The target was a YbaY family lipoprotein.

Target sequence: MTDTTQIALNIVYSIGQAEQPAGMTVTLTDITHADKAKTVFATGANSAPSSPCAYTFNIDKSTIVFGNQYQVTVNVKTDAGTQYQDTRTFSLVADNDAHVFGLKLSRQ

Starting minibinder sequence: MLKILKKEQKGENIVYDVEQDGIKFKVYVDYSENHNEYFIIVKDNGKYYWVGEDFEGVEKWAKELVEKLKKQ

In silico complex, binder last:
Amino acid sequence: MTDTTQIALNIVYSIGQAEQPAGMTVTLTDITHADKAKTVFATGANSAPSSPCAYTFNIDKSTIVFGNQYQVTVNVKTDAGTQYQDTRTFSLVADNDAHVFGLKLSRQ
Amino acid sequence: MLKILKKEQKGENIVYDVEQDGIKFKVYVDYSENHNEYFIIVKDNGKYYWVGEDFEGVEKWAKELVEKLKKQ
């Protein structure tokens, strides 16, 4: 019923051998106007998938403006409190059924 | 043998329409300037197969496309 577009992320990270993944967050934010940044998708989990992984999510087209600048951020937090993160900035176009981005997380 | 039928820039992706042995499908190419790396993903029956250093589960022709792009 709701018309959606899909974002597919190819996520790669390497965690230090003394750590275990404990959680992962994914956010998508409209950053076209820095003083009016608006999060349009956010999720969190108390686990993280093995690297490399595909992570896909759907966004209601009514909540985004095609042509605007968006930022996706993926953060993996370990049981030691260490964070691994990558951020990509892009624009979305309405005529794609999916938008594909690779992310390589680095230790923060 | 892989044939590139169409190349199109769609937003941040380059999308190729390709044909291998009579089968047509799409290849999505993402270039990350931050990592100076291509991420190449093949979509087949709703499933995504990523292509990078771990080029598994995808047919030989997508690997040839990756190698051609890396020569650029």

All structures and effects on binding described here were computed, and none was measured.

## Mutant 1: F39Y

F39Y left predicted affinity essentially unchanged, and the starting design remained the reference. Binder Phe39, in strand 4, lay against target Gly102 and Lys104, whereas tyrosine kept only the Gly102 contact. The added hydroxyl found no hydrogen-bond partner and appeared to be merely tolerated.

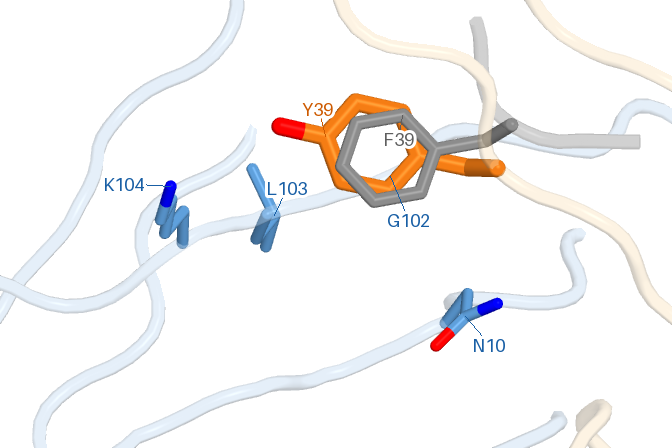
F39Y near target Asn10, Gly102, Leu103 and Lys104, with the old side chain in gray, the new one in orange and target residues in blue. The close-ups each come from a single predicted structure, whose polar contacts are dashed; the text follows the consensus of the predictions, so the two can differ.

## Mutant 2: N34K

With N34K, the modelled interface improved, and this mutant became the reference. Asn34, in a binder loop, had only grazed target Asp86. The longer, positively charged lysine formed a salt bridge with that carboxylate, which probably explained the gain. Binder Glu37 also came to rest against target Lys104.

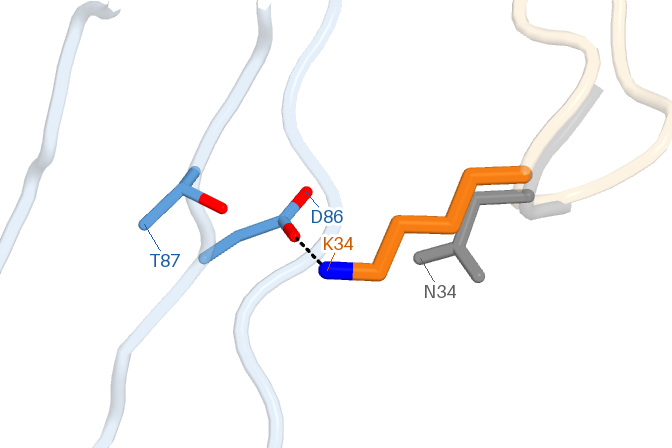
N34K beside target Asp86 and Thr87.

## Mutant 3: F55L

F55L was expected neither to help nor to hurt and was not retained. Neither phenylalanine nor leucine at this binder loop position made a lasting contact with the target, consistent with the neutral result.

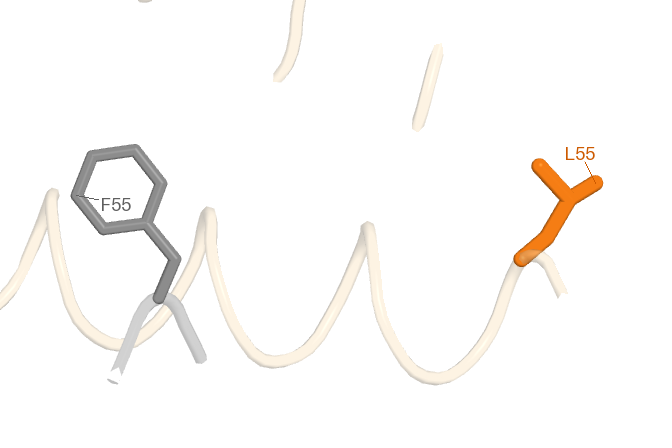
F55L, with the old binder laid onto the new pose and no target residue near enough to draw.

## Mutant 4: E12Y

Predicted affinity increased with E12Y, which was carried forward. Binder loop residue Glu12 had touched target Phe90 and hydrogen-bonded to the Ser91 backbone. Tyrosine preserved that bond and packed against target Phe90, Ser91 and Phe101, its ring plausibly suiting the two phenylalanines better than a carboxylate did.

Nearby, binder Lys10 gained hydrogen bonds to the backbones of target Asn96 and Ala98, and Ala98 now met binder Asn13 instead of Tyr48.

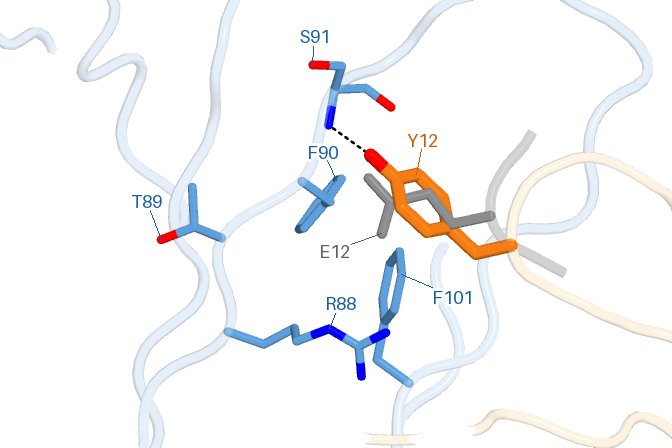
E12Y among target Arg88, Phe90, Ser91 and Phe101.

## Mutant 5: Y48L

The modelled interface deteriorated with Y48L, and the reference was kept. Tyr48, in binder strand 5, had hydrogen-bonded to target Gln6 and covered Gln6, Ala8 and Thr56. Leucine, smaller and without a hydroxyl, reached only Thr56. The contacts of binder Lys10 and Asn13 with target Ala98 also disappeared, so the cost may have extended beyond the site of the replacement.

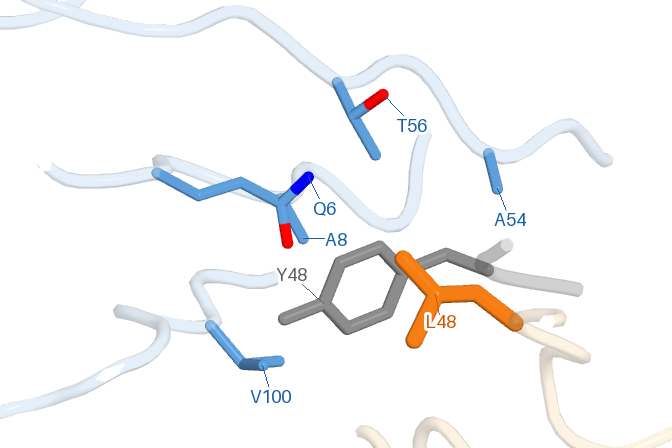
Y48L facing target Gln6, Ala8 and Thr56.

## Mutant 6: Y31N

Y31N sharply decreased predicted affinity and was discarded. Binder Tyr31, in strand 3, had only brushed target Arg88, and asparagine made no stable contact, a difference too small to explain the result. However, the binder shifted on the target, and its Lys10 and Tyr12 lost their hydrogen bonds to the target backbone. The tyrosine may therefore have supported the binder's shape or orientation.

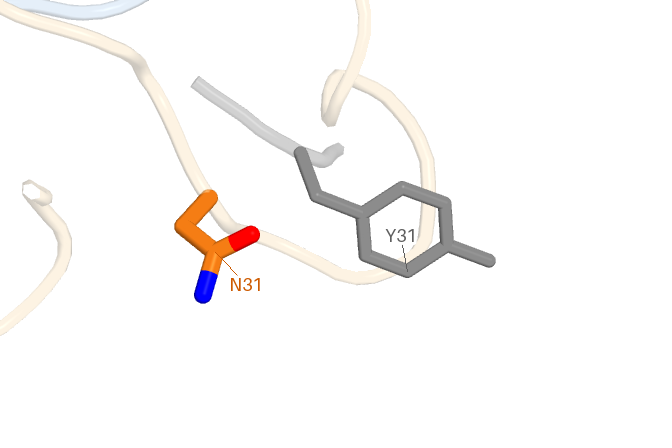
Y31N, with no target residue close enough to be shown.

## Mutant 7: F39L+I40Y

F39L+I40Y was expected to hurt binding and was not adopted. In binder strand 4, Phe39 had rested on target Asn10, Gly102 and Leu103, while the Ile40 backbone hydrogen-bonded to Asn10. Leu39 scarcely reached Gly102, and Tyr40 had no persistent target contact. Binder Trp50 also parted from target Pro52. Either replacement could have loosened this strand's fit.

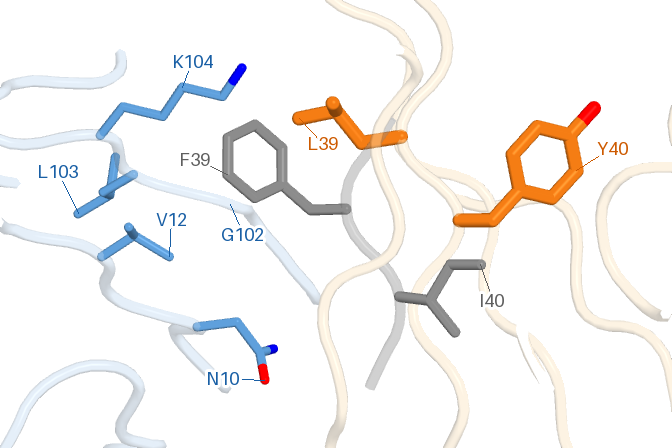
F39L+I40Y near target Asn10, Gly102 and Leu103.

## Mutant 8: G11R+Y48H

Predicted affinity held about level with G11R+Y48H, so the reference stood. At binder loop position 11, a backbone hydrogen bond to target Asp97 gave way to arginine packing against Val93. Binder His48 left target Gln6, Ala8 and Thr56 for Cys53 and Ala54, hydrogen-bonding to the Ala54 backbone. Target Gln6 found a new partner in binder Lys43. Gains and losses may have cancelled.

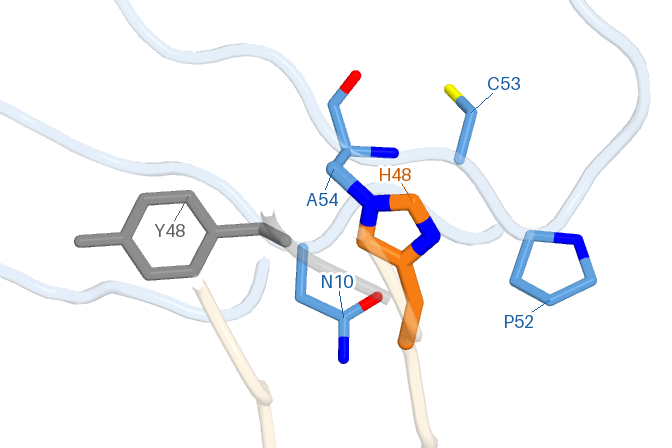
Y48H near target Cys53 and Ala54, with the old binder laid onto the new pose.

## Mutant 9: E37Y

E37Y caused the modelled interface to deteriorate markedly and was dropped. Glu37, in binder strand 4, had formed a salt bridge with target Lys104. Tyrosine still lay against the lysine but could not pair with its charge, a likely source of the penalty. Binder Lys10 and Asn13 also lost their hold on target Ala98, and a new salt bridge from binder Asp54 to Lys104 evidently did not compensate.

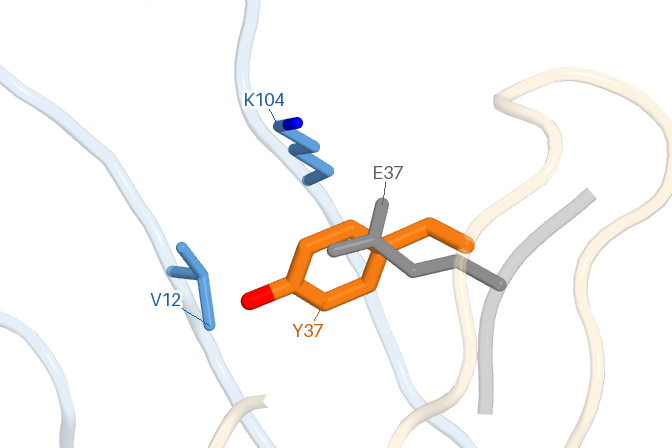
E37Y beside target Val12 and Lys104.

## Mutant 10: K10R+E33P+Y48A+W50V

K10R+E33P+Y48A+W50V increased predicted affinity and became the reference. Binder Arg10, in strand 1, kept the hydrogen bonds to the target Asn96 and Ala98 backbones, and loop residue Pro33 lightly touched target Arg88. In another binder loop, Val50 retained tryptophan's contacts with target Pro52 and Cys53 but exchanged Asn10 for Ala54.

Binder Ala48 gave up most of tyrosine's contacts, while Lys43 took over the hydrogen bond to target Gln6. That handover also accompanied His48 but not Leu48, which may explain why losing the tyrosine was sometimes tolerated. No single replacement could be credited with the gain.

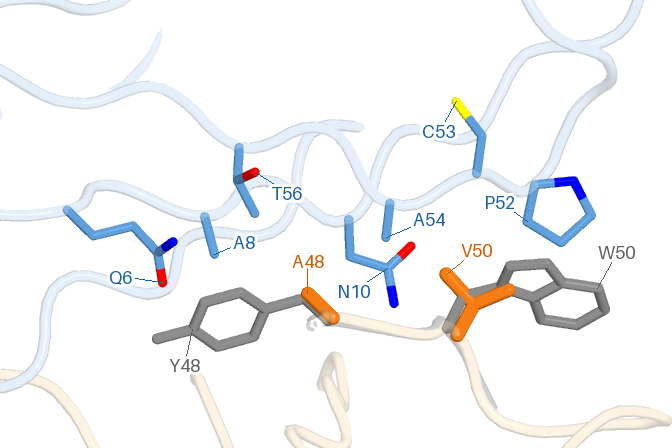
Y48A+W50V near target Gln6, Pro52, Cys53, Ala54 and Thr56.

## Mutant 11: R10M+Y31R+F39Q+Y49L

Predicted affinity decreased steeply with R10M+Y31R+F39Q+Y49L, which was rejected. In the reference, binder Arg10 bonded to target Asn96 and Ala98, the Tyr31 backbone bonded to Arg88, Phe39 covered Asn10 and Gly102, and Tyr49 skimmed Ala54. The mutant could not be placed reliably on the target. Removing the rings at positions 31 and 39 may have contributed, as in earlier unfavorable mutants.

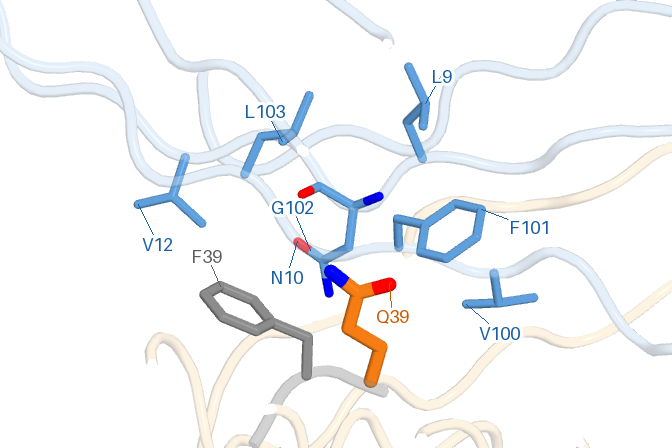
F39Q near target Asn10 and Gly102, with the mutant laid onto the reference pose.

## Mutant 12: Y28A

Y28A was expected to hurt, and the tyrosine was kept. From binder strand 3, Tyr28 had spanned target Ala98 and Val100, whereas alanine reached only Val100. Binder Ile41 also traded target Ala54 for Ala8 and Leu9. A methyl group probably covered this nonpolar patch less well than the ring.

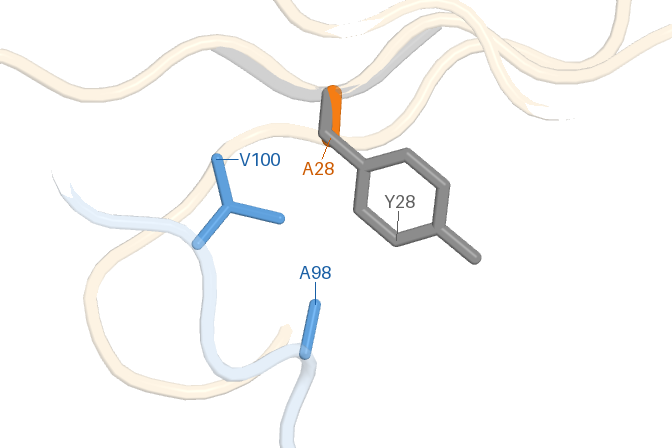
Y28A opposite target Ala98 and Val100.

## Mutant 13: Y12N

Y12N made no appreciable difference to predicted affinity and was not carried forward. Binder Asn12 lost target Phe90 but retained the Phe101 contact and the hydrogen bond to the Ser91 backbone. New bonds from its own backbone to that of target Ala98, and from binder Asn13 to the target His99 backbone, may have made up for the missing ring.

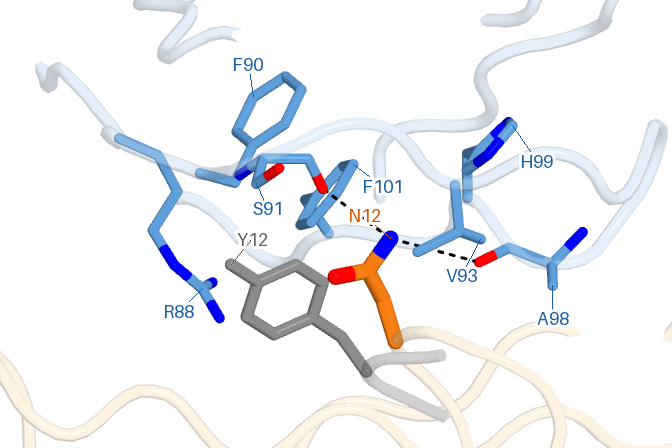
Y12N among target Phe90, Ser91, Ala98, His99 and Phe101.

## Mutant 14: R10I+D30Y+F39S+G46N

R10I+D30Y+F39S+G46N was expected to hurt severely and was set aside. Binder Asp30, in strand 3, had formed a salt bridge with target Arg88, hydrogen-bonded to the Gly102 backbone and touched Val100 and Phe101. Binder Arg10 had engaged target Asn96 and Ala98, Phe39 had covered Asn10 and Gly102, and loop residue Gly46 had just reached Gln6.

No dependable complex emerged for the mutant. Losing the Asp30 charge and the Phe39 ring was a plausible cause, although neither was isolated.

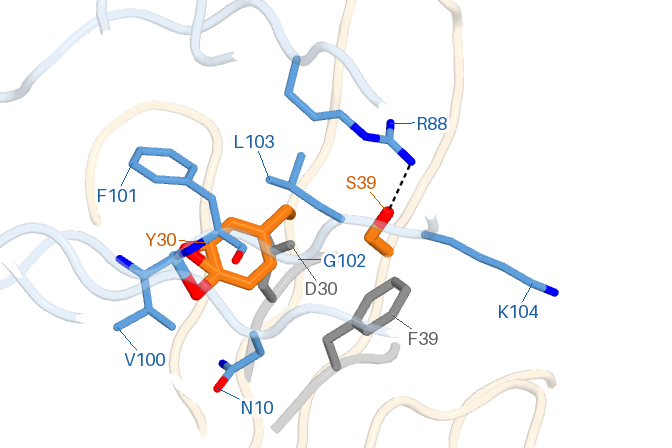
D30Y+F39S near target Asn10, Arg88, Phe101 and Gly102.

## Mutant 15: I40K

I40K alone greatly decreased predicted affinity, leaving the reference in place. Binder Ile40 had hydrogen-bonded to target Asn10 through its backbone, and the mutant had no convincing bound arrangement. Lysine could in principle make the same bond, so this contact did not explain the result. A charge replacing a hydrophobic, strand-favoring side chain may have disturbed the binder's fold.

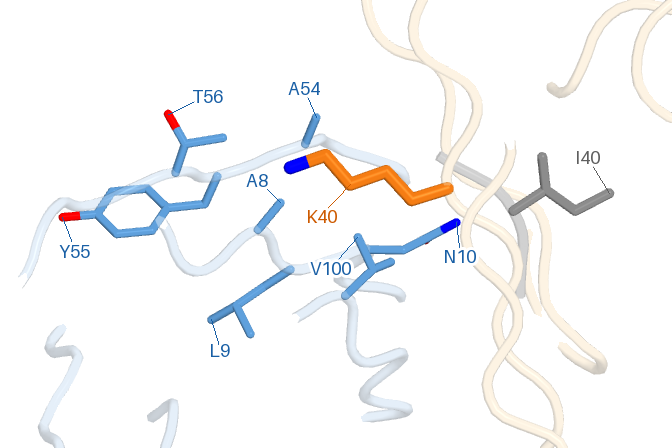
I40K near target Ala8, Asn10 and Ala54, with the mutant laid onto the reference pose.

## Mutant 16: Y12L+G46L

The modelled interface deteriorated substantially with Y12L+G46L, and neither replacement was kept. Binder Leu12 still touched target Phe101 but lost Phe90 and the Ser91 hydrogen bond, which both tyrosine and asparagine had made. Binder Leu46 lost glycine's faint contact with target Gln6. The missing bond may have mattered, but so may strain in the loop, since glycine allows backbone angles that leucine disfavors.

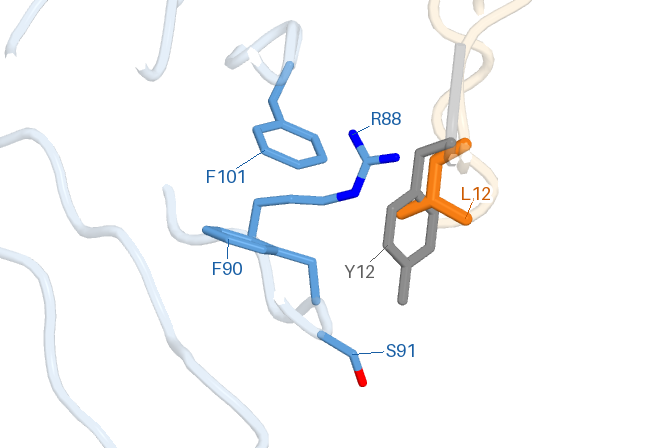
Y12L beside target Phe90, Ser91 and Phe101.

## Mutant 17: I41E+G46S

I41E+G46S brought a large decrease in predicted affinity and was discarded. Ile41, in binder strand 4, had nestled among target Asn10, Ala54 and Val100, while Gly46 made only marginal contact with Gln6. The mutant's placement was too uncertain to assign contacts. A carboxylate would probably be costly in this largely nonpolar site, though an effect of Ser46 could not be excluded.

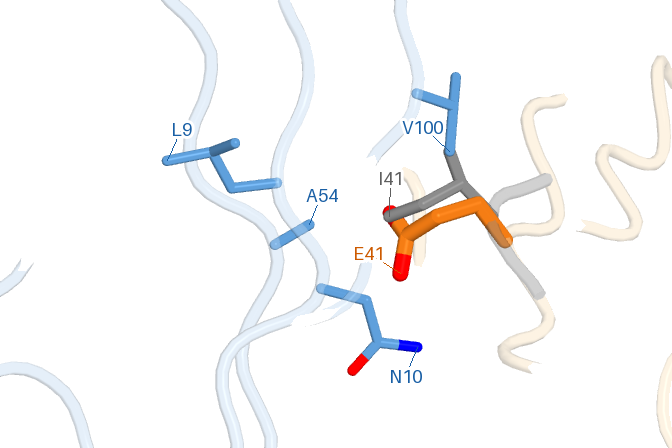
I41E near target Asn10, Ala54 and Val100, with the mutant laid onto the reference pose.

## Mutant 18: D54Q+E56P

D54Q+E56P was expected to help, and the mutant became the reference. Binder positions 54, in a loop, and 56, in helix 1, had no sustained target contact before or after, so contacts offered no explanation. Removing two negative charges or stiffening the backbone with proline may have acted indirectly.

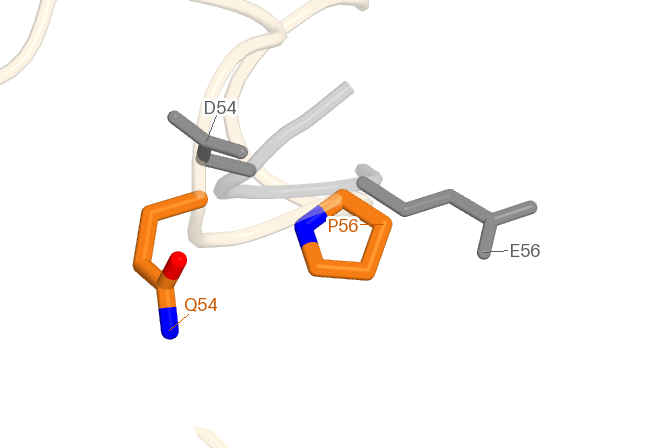
D54Q+E56P, with no target residue within drawing range.

## Mutant 19: Y28R+D30S

With Y28R+D30S, predicted affinity decreased sharply, and the reference was retained. Binder Tyr28 had covered target Ala98 and Val100, and Asp30 had linked target Arg88 and the Gly102 backbone. No trustworthy binding mode was obtained. Serine could not supply the salt bridge, and arginine introduced a charge opposite nonpolar residues, so both may have contributed.

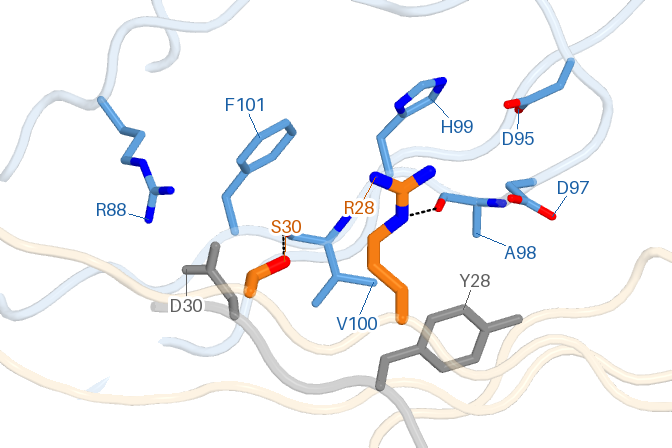
Y28R+D30S near target Arg88, Ala98, Val100 and Phe101.

## Final design and target preferences

The best design was mutant 18, which carried K10R+E12Y+E33P+N34K+Y48A+W50V+D54Q+E56P. Its modelled interface was greatly improved over the start and was predicted with confidence.

Final sequence: MLKILKKEQRGYNIVYDVEQDGIKFKVYVDYSPKHNEYFIIVKDNGKAYVVGEQFPGVEKWAKELVEKLKKQ

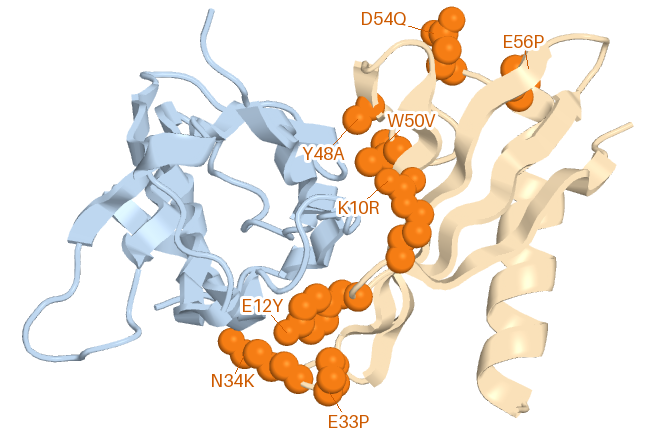
The final complex, with the target in pale blue, the binder in pale orange and side chains that differ from the start as orange spheres.

The predictions favored a binder with aromatic and hydrophobic side chains on its strands: Tyr28 over target Ala98 and Val100, phenylalanine or tyrosine at position 39 over Gly102, and Ile41 among Asn10, Ala54 and Val100. They also favored complementary charges, with binder Asp30, Lys34 and Glu37 paired to target Arg88, Asp86 and Lys104, respectively. Support for Asp30 and Ile41 came only from their contacts and from combined replacements.

At binder position 12, the favored side chains, tyrosine and asparagine, both touched target Phe101 and hydrogen-bonded to Ser91. Binder Arg10 and Asn13 added bonds to the target backbone, and His35 bonded to target Asp86. Smaller residues at binder positions 48 and 50 were accommodated in a combination where Lys43 engaged target Gln6.

The predictions disfavored alanine at binder position 28, tyrosine at 37 and leucine at 48, as well as combinations that removed Asp30, the ring at 39 or Gly46, or placed a charge at 41. They also favored keeping binder Tyr31 and Ile40, which bonded to the target through their backbones yet were very costly to replace with asparagine and lysine, respectively.